# Edits to a minibinder against a Dyadobacter MerR family regulator

The target is a MerR family transcriptional regulator from Dyadobacter, possibly a single domain of it.

Target sequence: MENDQLIAIEVFCTNYNVEYAFVESLQEHDLIDTVIVDNTRFLQIPQLHRIERIIRLHHDLDINLEGIEAIQSLLGRIEHLDREIASLRNRLRFYETGL

Starting binder: SLQAQIKTAREAFNGYLPIYLAIQGEAEAAGGGESEEERASREAREAAFEPKLIPLVFRLLELEEQFA

In silico complex, binder last:
């Protein structure tokens, strides 16, 4: 059950046609988190959408990992601000519609 | 062409990125020794630079979607 949230890095590399060393470099740049179970490294399935974006930016657009770090940081800040705006809007709707 | 649009967007992004990273790197160079005034100035310069980068990030994401 908990293992349904994990994929072995070797399986991921085969499915996405990427080198294991590339995935290691992502971990070294803190772009992904890995989980170790019985001395085997796994990726977290909820993170796959982020990892897929990293692969596409690197392979399709030739953006280096330093640039990808910056992209992920900026997107995270935007995501945070979007959540803050949504929270403030919900609070305003509460005061406008409820007593 | 799509390849030409990608090259243009990538070059623009790569042109601004080192400047943005240098601003962020000032905090690391200070090793936690930044005054409140220095931190506020750095953050203001960082925030002023983000309007140049954010549209390029979204442009790159748009182009990647078309590439696939």
């Amino acid at each position: 059950m908990e293992n349904d949230q994990l994929i072995a890095i070797e399986v991921f590399c085969t499915n996405y046609n990427v080198e294991y060393a590339f995935v290691e470099s992502l971990q070294e740049h803190d772009l992904i988190d890995t989980v170790i179970v019985d001395n085997t490294r796994f990726l977290q399935i909820p993170q796959l959408h982020r990892i897929e974006r990293i692969i596409r930016l690197h392979h399709d657009l030739d953006i280096n990992l330093e640039g990808i770090e910056a992209i992920q940081s900026l997107l995270g800040r935007i995501e945070h601000l979007d959540r803050e705006i949504a929270s403030l809007r919900n609070r305003l709707r509460f005061y406008e519609t409820g007593l | 062409s799509l390849q030409a649009q990608i090259k243009t967007a990538r070059e623009a992004f790569n042109g601004y990125l080192p400047i943005y990273l240098a601003i962020q790197g000032e905090a690391e160079a200070a090793g936690g020794g930044e005054s409140e005034e220095e931190r506020a100035s750095r953050e203001a310069r960082e925030a002023a630079f983000e309007p140049k980068l954010i549209p390029l990030v979204f442009r790159l994401l748009e182009l990647e979607e078309q590439f696939a």

All structures and outcomes are computational predictions, with nothing measured in the laboratory.

## 1. Binder positions 13 and 46

F to D at position 13, with E to K at position 46, is predicted to bind far more weakly than the template (the best design so far, here the starting binder). The variant cannot be placed reliably on the target. In the template, F13 on helix 1 rests against target G67 and I71, while E46 has no steady contact. A charge on that nonpolar patch is the likelier cause, although the edits are not separated.

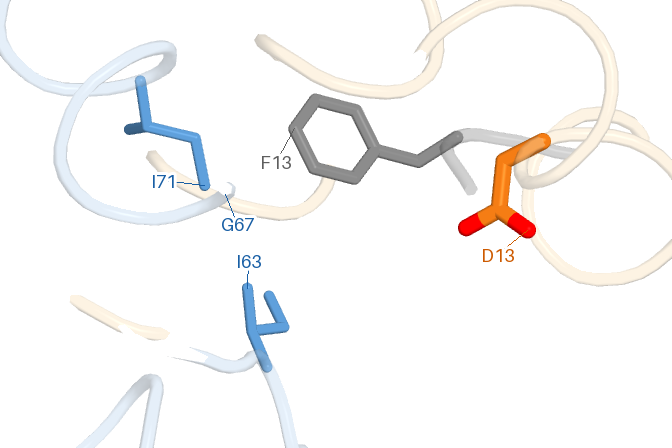
F to D at position 13, overlaid on the template's pose, with the old side chain gray, the new one orange and target I63, G67 and I71 blue. Here and below, any dashes link polar atoms that lie close in one sampled model; a bond that most other predictions lack is treated as absent in the text.

## 2. Binder positions 19 and 51

With I to P at position 19 and P to V at position 51, predicted binding rises. Neither position touches the target steadily, before or after. Binder L17 gains target A70, and binder L53 loses its packing against target L74. Adding a proline to helix 1 and removing one from helix 2 may adjust how the helices sit, but neither edit can be credited alone. This variant becomes the template.

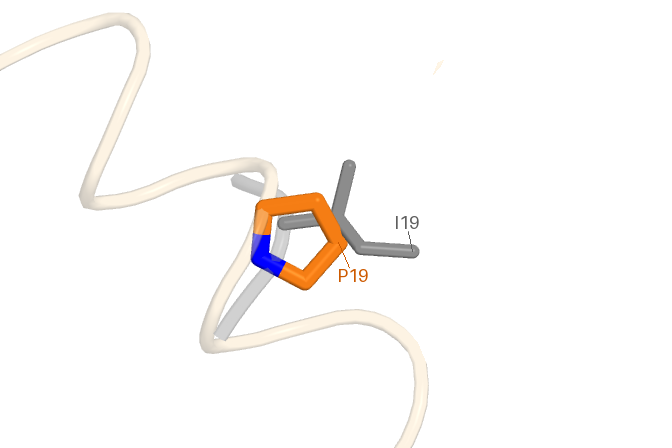
I to P at position 19, with no target residue near enough to draw.

## 3. Binder position 50

E to P at position 50 looks like a large step backward in the model. E50 lies against target L74 and forms a salt bridge with target R77, whereas proline only grazes R77. Binder Y20 and E46 pick up polar contacts with that arginine, apparently without compensating. Proline removes the charge and may also distort helix 2.

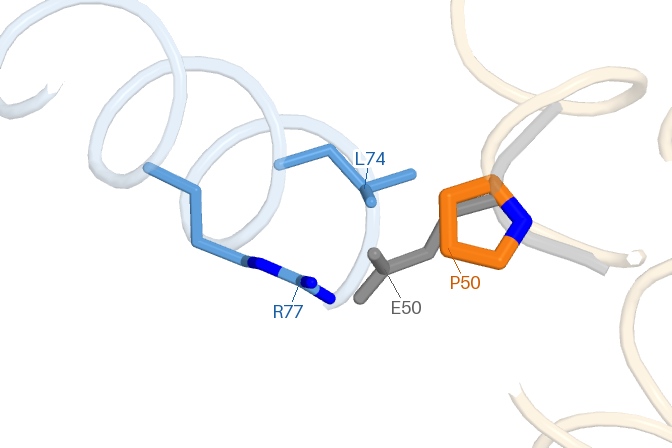
E to P at position 50, near target L74 and R77.

## 4. Binder position 57

V to L at position 57 is predicted to be much looser than the template. V57 on helix 2 fits against target I71 and L75, and the leucine variant has no dependable pose. Both side chains are hydrophobic, so the site probably lacks room for the longer one.

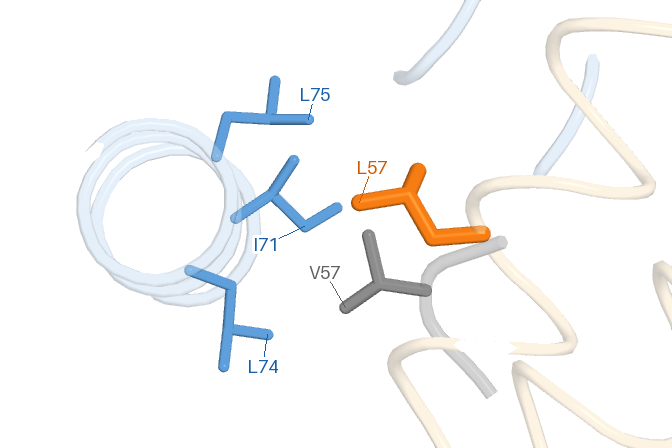
V to L at position 57, beside target I71, L74 and L75.

## 5. Binder position 6

Computed binding stays level with I to V at position 6. Valine keeps the contact with target L61, suggesting that isoleucine's extra methyl group is dispensable. Elsewhere, binder F67 gains target L61 and binder E50 slips off target L74. The template is retained.

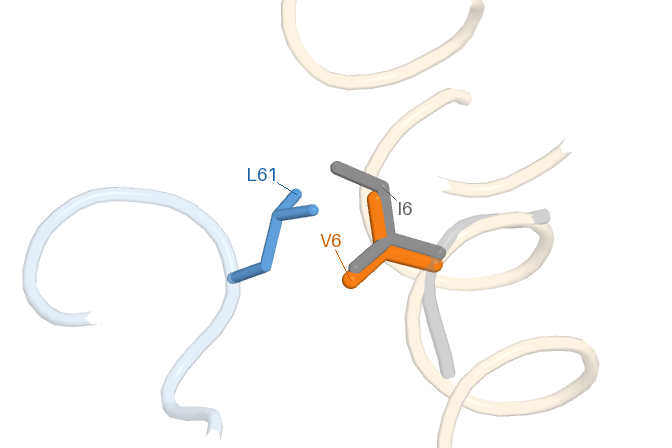
I to V at position 6, next to target L61.

## 6. Binder position 54

I to Y at position 54 makes little predicted difference. Tyrosine keeps isoleucine's contact with target I78, reaches target L74 and hydrogen bonds to its backbone. Binder F58 meanwhile loses target I78, which may offset those gains. The edit is not kept.

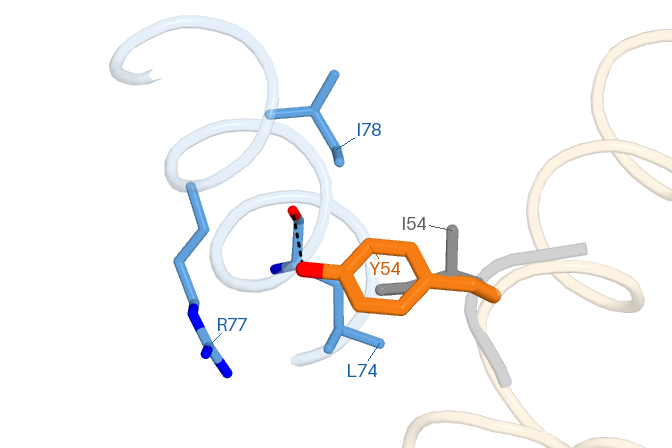
I to Y at position 54, with target L74, R77 and I78.

## 7. Binder position 50

E to D at position 50 is expected to bind more loosely than the template. The salt bridge to target R77 survives, but packing against target L74 does not. Variant 5 loses that packing without penalty, so aspartate's shorter reach or lower helix propensity may also matter. Retaining the charge could explain why it costs less than proline.

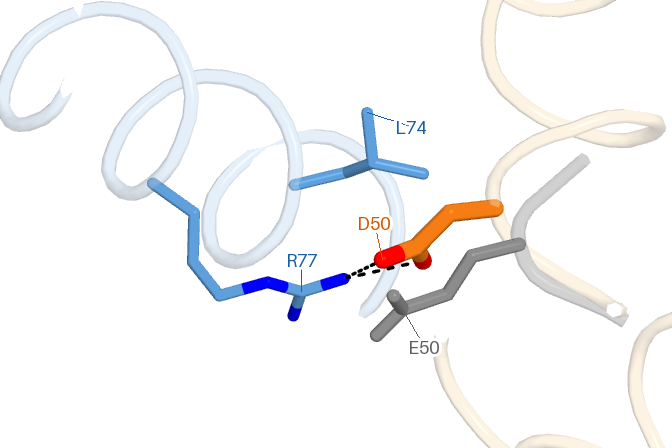
E to D at position 50, near target L74 and R77.

## 8. Binder position 13

Modelled binding drops sharply with F to M at position 13, and no reliable complex emerges. Methionine is nonpolar, but its flexible chain probably cannot replace a flat ring over target I71 and the open surface at target G67, which has no side chain.

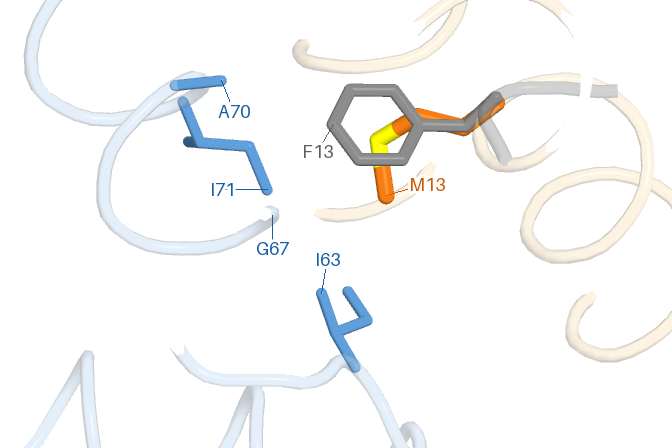
F to M at position 13, facing target I63, G67, A70 and I71.

## 9. Binder positions 6 and 29

I to V at position 6, with A to E at position 29, looks neutral in the prediction. V6 again holds target L61, joined by binder F67. Position 29 makes no steady target contact as either residue, consistent with its tolerating a charge. Neither edit is carried forward.

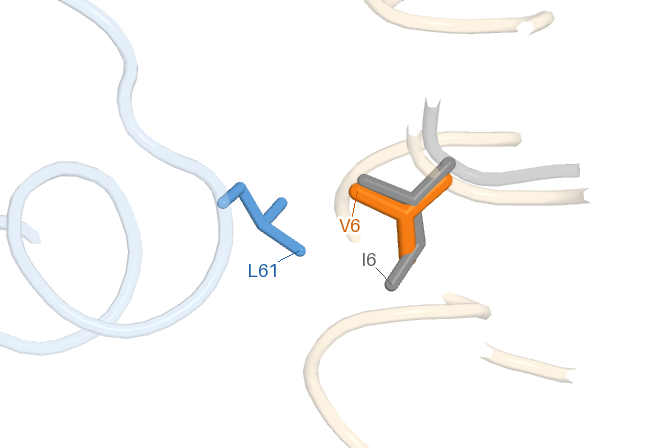
I to V at position 6, beside target L61.

## 10. Binder positions 10 and 57

R to F at position 10, with V to Y at position 57, is predicted to be far looser than the template. The variant finds no convincing pose. Phenylalanine cannot reproduce R10's hydrogen bond to the backbone of target L61, and tyrosine is bulkier than the leucine already tried against target I71 and L75. Either edit could be responsible.

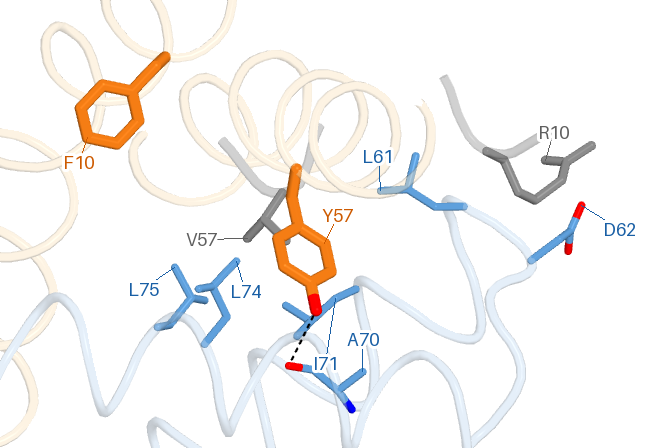
V to Y at position 57 and R to F at position 10, with target L61, D62, A70, I71, L74 and L75.

## 11. Binder positions 60 and 61

With L to Y at position 60 and L to M at position 61, predicted binding falls steeply. Y60 keeps target L61 and I63 and adds target I71. M61 keeps target R53 but trades target L75 for target L57. Binder F58 loses target L75, and binder E64 loses target L61. The added bulk may displace these neighbors, though the edits' separate effects are unknown.

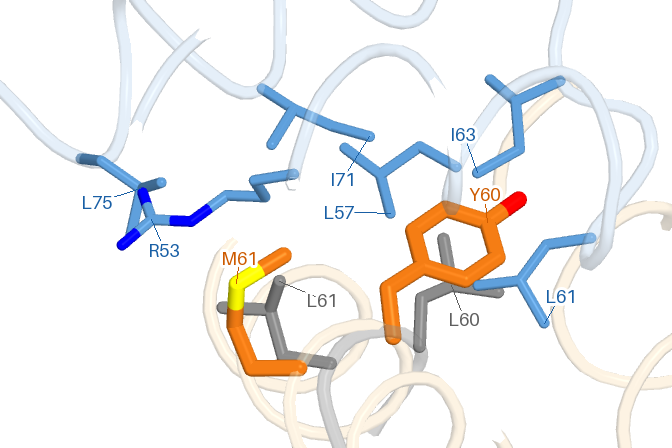
L to Y at position 60 and L to M at position 61, among target R53, L57, L61, I63, I71 and L75.

## 12. Binder position 25

G to A at position 25 leaves the prediction essentially unchanged. Alanine generally suits a helix better than glycine, but neither residue contacts the target steadily here. The template stands.

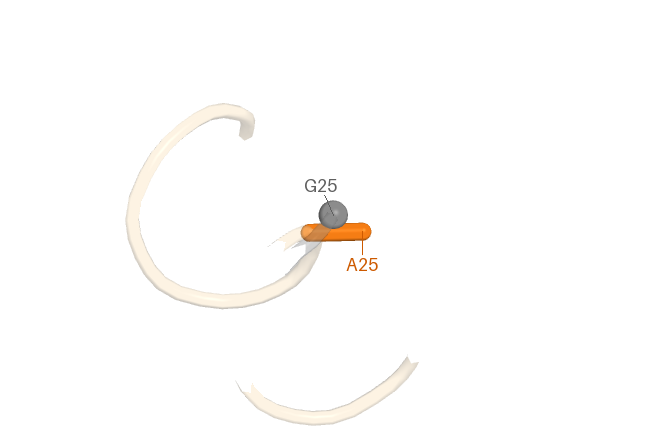
G to A at position 25, with no target residue in drawing range.

## 13. Binder position 64

E to Y at position 64 is computed to bind much more weakly than the template. E64 touches target R56 and L61 and forms a salt bridge with R56, although it sits near the like-charged target D60. Tyrosine still lies against R56, with a backbone hydrogen bond, but loses the salt bridge and target L61. Binder L60 also loses target I63. Pairing with R56 seems to outweigh any repulsion from D60.

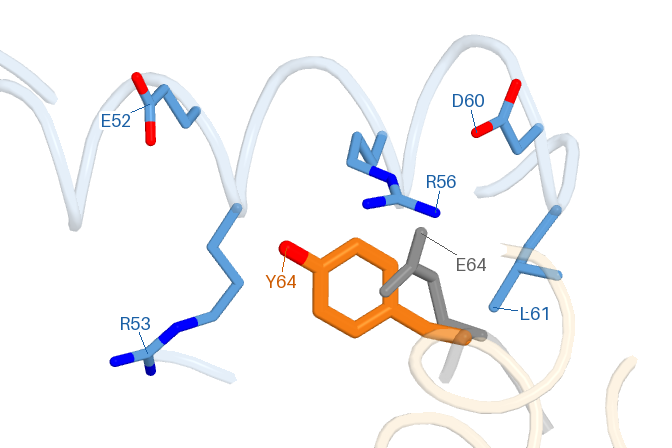
E to Y at position 64, with target E52, R53, R56, D60 and L61.

## 14. Binder position 41

Predicted binding holds steady with S to E at position 41. This helix 2 position has no lasting target contact in either form, so the new charge probably finds no partner. The edit is not kept.

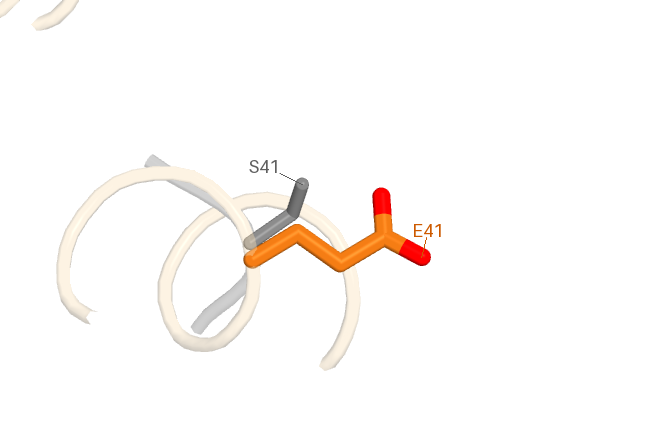
S to E at position 41, with no target residue close enough to show.

## 15. Binder positions 20 and 53

Y to W at position 20, with L to V at position 53, looks like a major setback in the model. Y20 lies against target L74, whereas W20 meets target A70, and binder L17 shifts from A70 to target E66. Position 53 only brushes target L74 as either residue. The larger ring may push helix 1 out of place, but a contribution from valine cannot be excluded.

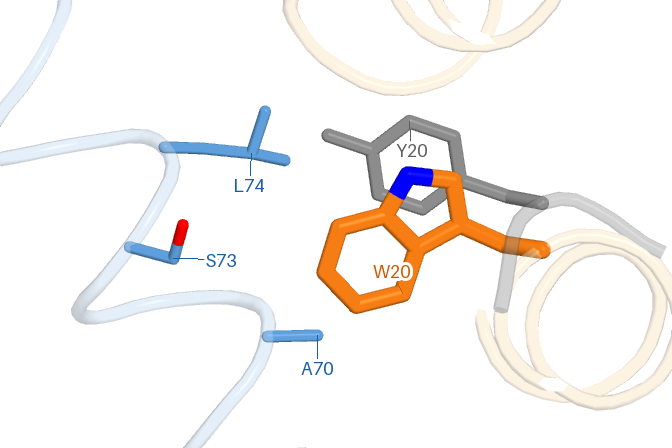
Y to W at position 20, near target A70, S73 and L74.

## 16. Binder positions 13 and 50

F to I at position 13, with E to I at position 50, is predicted to be far looser than the template. No trustworthy pose results. The variant removes both the ring over target G67 and I71 and the charge paired with target R77. Both positions are sensitive to single edits, so either could account for the loss.

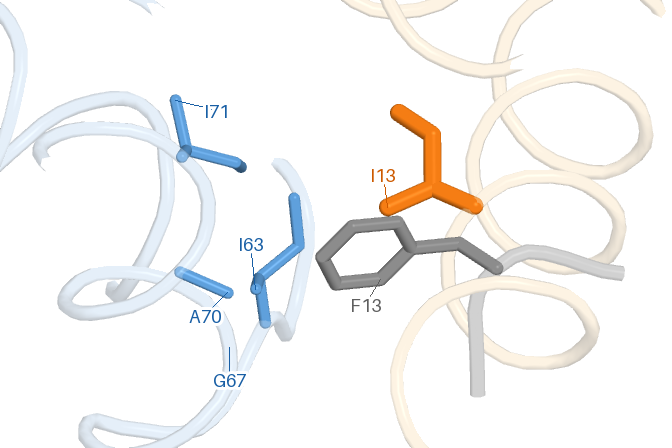
F to I at position 13, facing target I63, G67, A70 and I71.

## 17. Binder position 61

With L to T at position 61, computed binding rises. Leucine packs against target R53 and L75, while threonine scarcely reaches them. Nearby, binder E64 gains contacts with target R53 and L57, adds a backbone hydrogen bond to target R56 and no longer sits close to target D60. Binder Y20 loses target L74. The smaller residue plausibly lets the end of helix 2 settle more closely. This variant becomes the template.

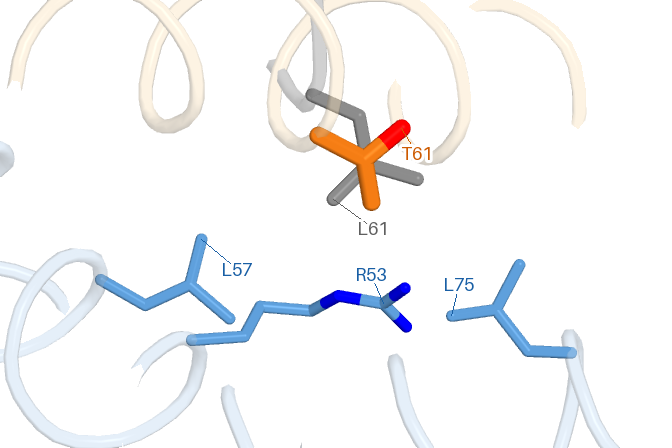
L to T at position 61, beside target R53, L57 and L75.

## 18. Binder position 10

R to E at position 10 is a large predicted loss, leaving no reliable pose. R10 hydrogen bonds to the backbone of target L61 and lies against target D62. Glutamate cannot donate that bond and is probably repelled by the aspartate.

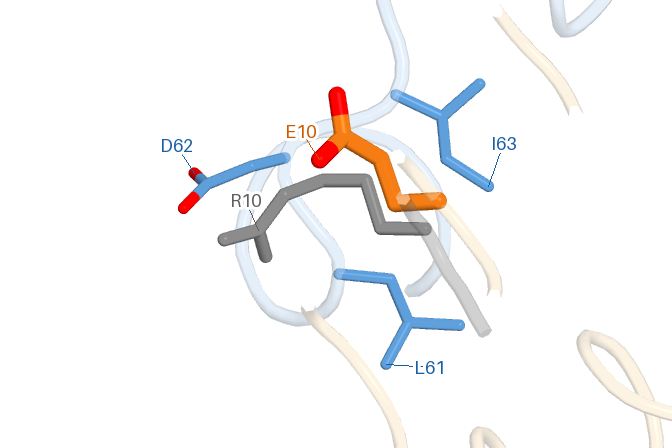
R to E at position 10, near target L61, D62 and I63.

## 19. Binder positions 64 and 68

E to Y at position 64, with A to V at position 68, is expected to be much looser than the template. The binder cannot be positioned with confidence. In the template, E64 meets target R53, R56, L57 and L61, while the terminal A68 only skims R56. Given variant 13, losing the glutamate and its salt bridge is the likelier cause.

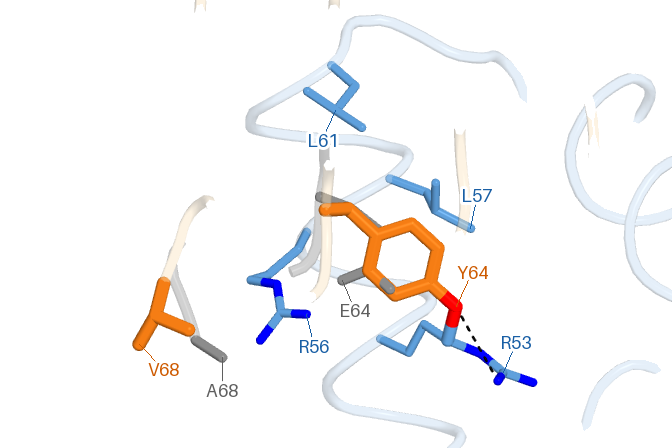
E to Y at position 64 and A to V at position 68, with target R53, R56, L57 and L61.

## Final design and target preferences

The best design overall is variant 17, which carries I to P at position 19, P to V at position 51 and L to T at position 61. Its interface is modelled with confidence, and its predicted binding is far better than that of the starting binder.

Final binder: SLQAQIKTAREAFNGYLPPYLAIQGEAEAAGGGESEEERASREAREAAFEVKLIPLVFRLTELEEQFA

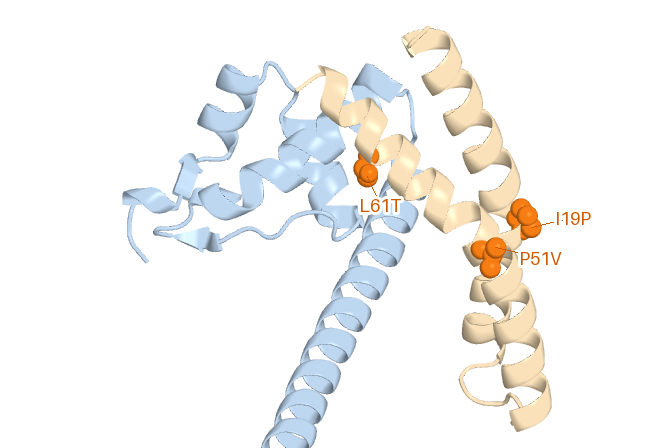
The final complex, with the target pale blue, the binder pale orange and side chains that differ from the start as orange spheres.

The predictions favor a closely fitted nonpolar center, with binder F13 over target G67 and I71 and the compact binder V57 against target I71 and L75. Binder F58 covers target L75 and I78, and binder L60 meets target L61 and I63. Binder positions 6 and 54 are more permissive, accepting valine and tyrosine respectively.

Around this center, the predictions favor three charged binder residues: R10 at the backbone of target L61 beside D62, E50 paired with target R77, and E64 paired with target R56. Threonine is preferred to leucine at binder position 61. Proline at 19 and valine at 51 are supported only as a pair, and the edits at 25, 29 and 41, which lack steady contacts, bring no apparent benefit.

The predictions argue against replacing the ring at binder position 13, enlarging position 57, shortening the glutamate at 50, or removing or reversing any of the three charges. They also disfavor the paired edits at 20 and 53 and at 60 and 61, each of which introduces a larger aromatic side chain.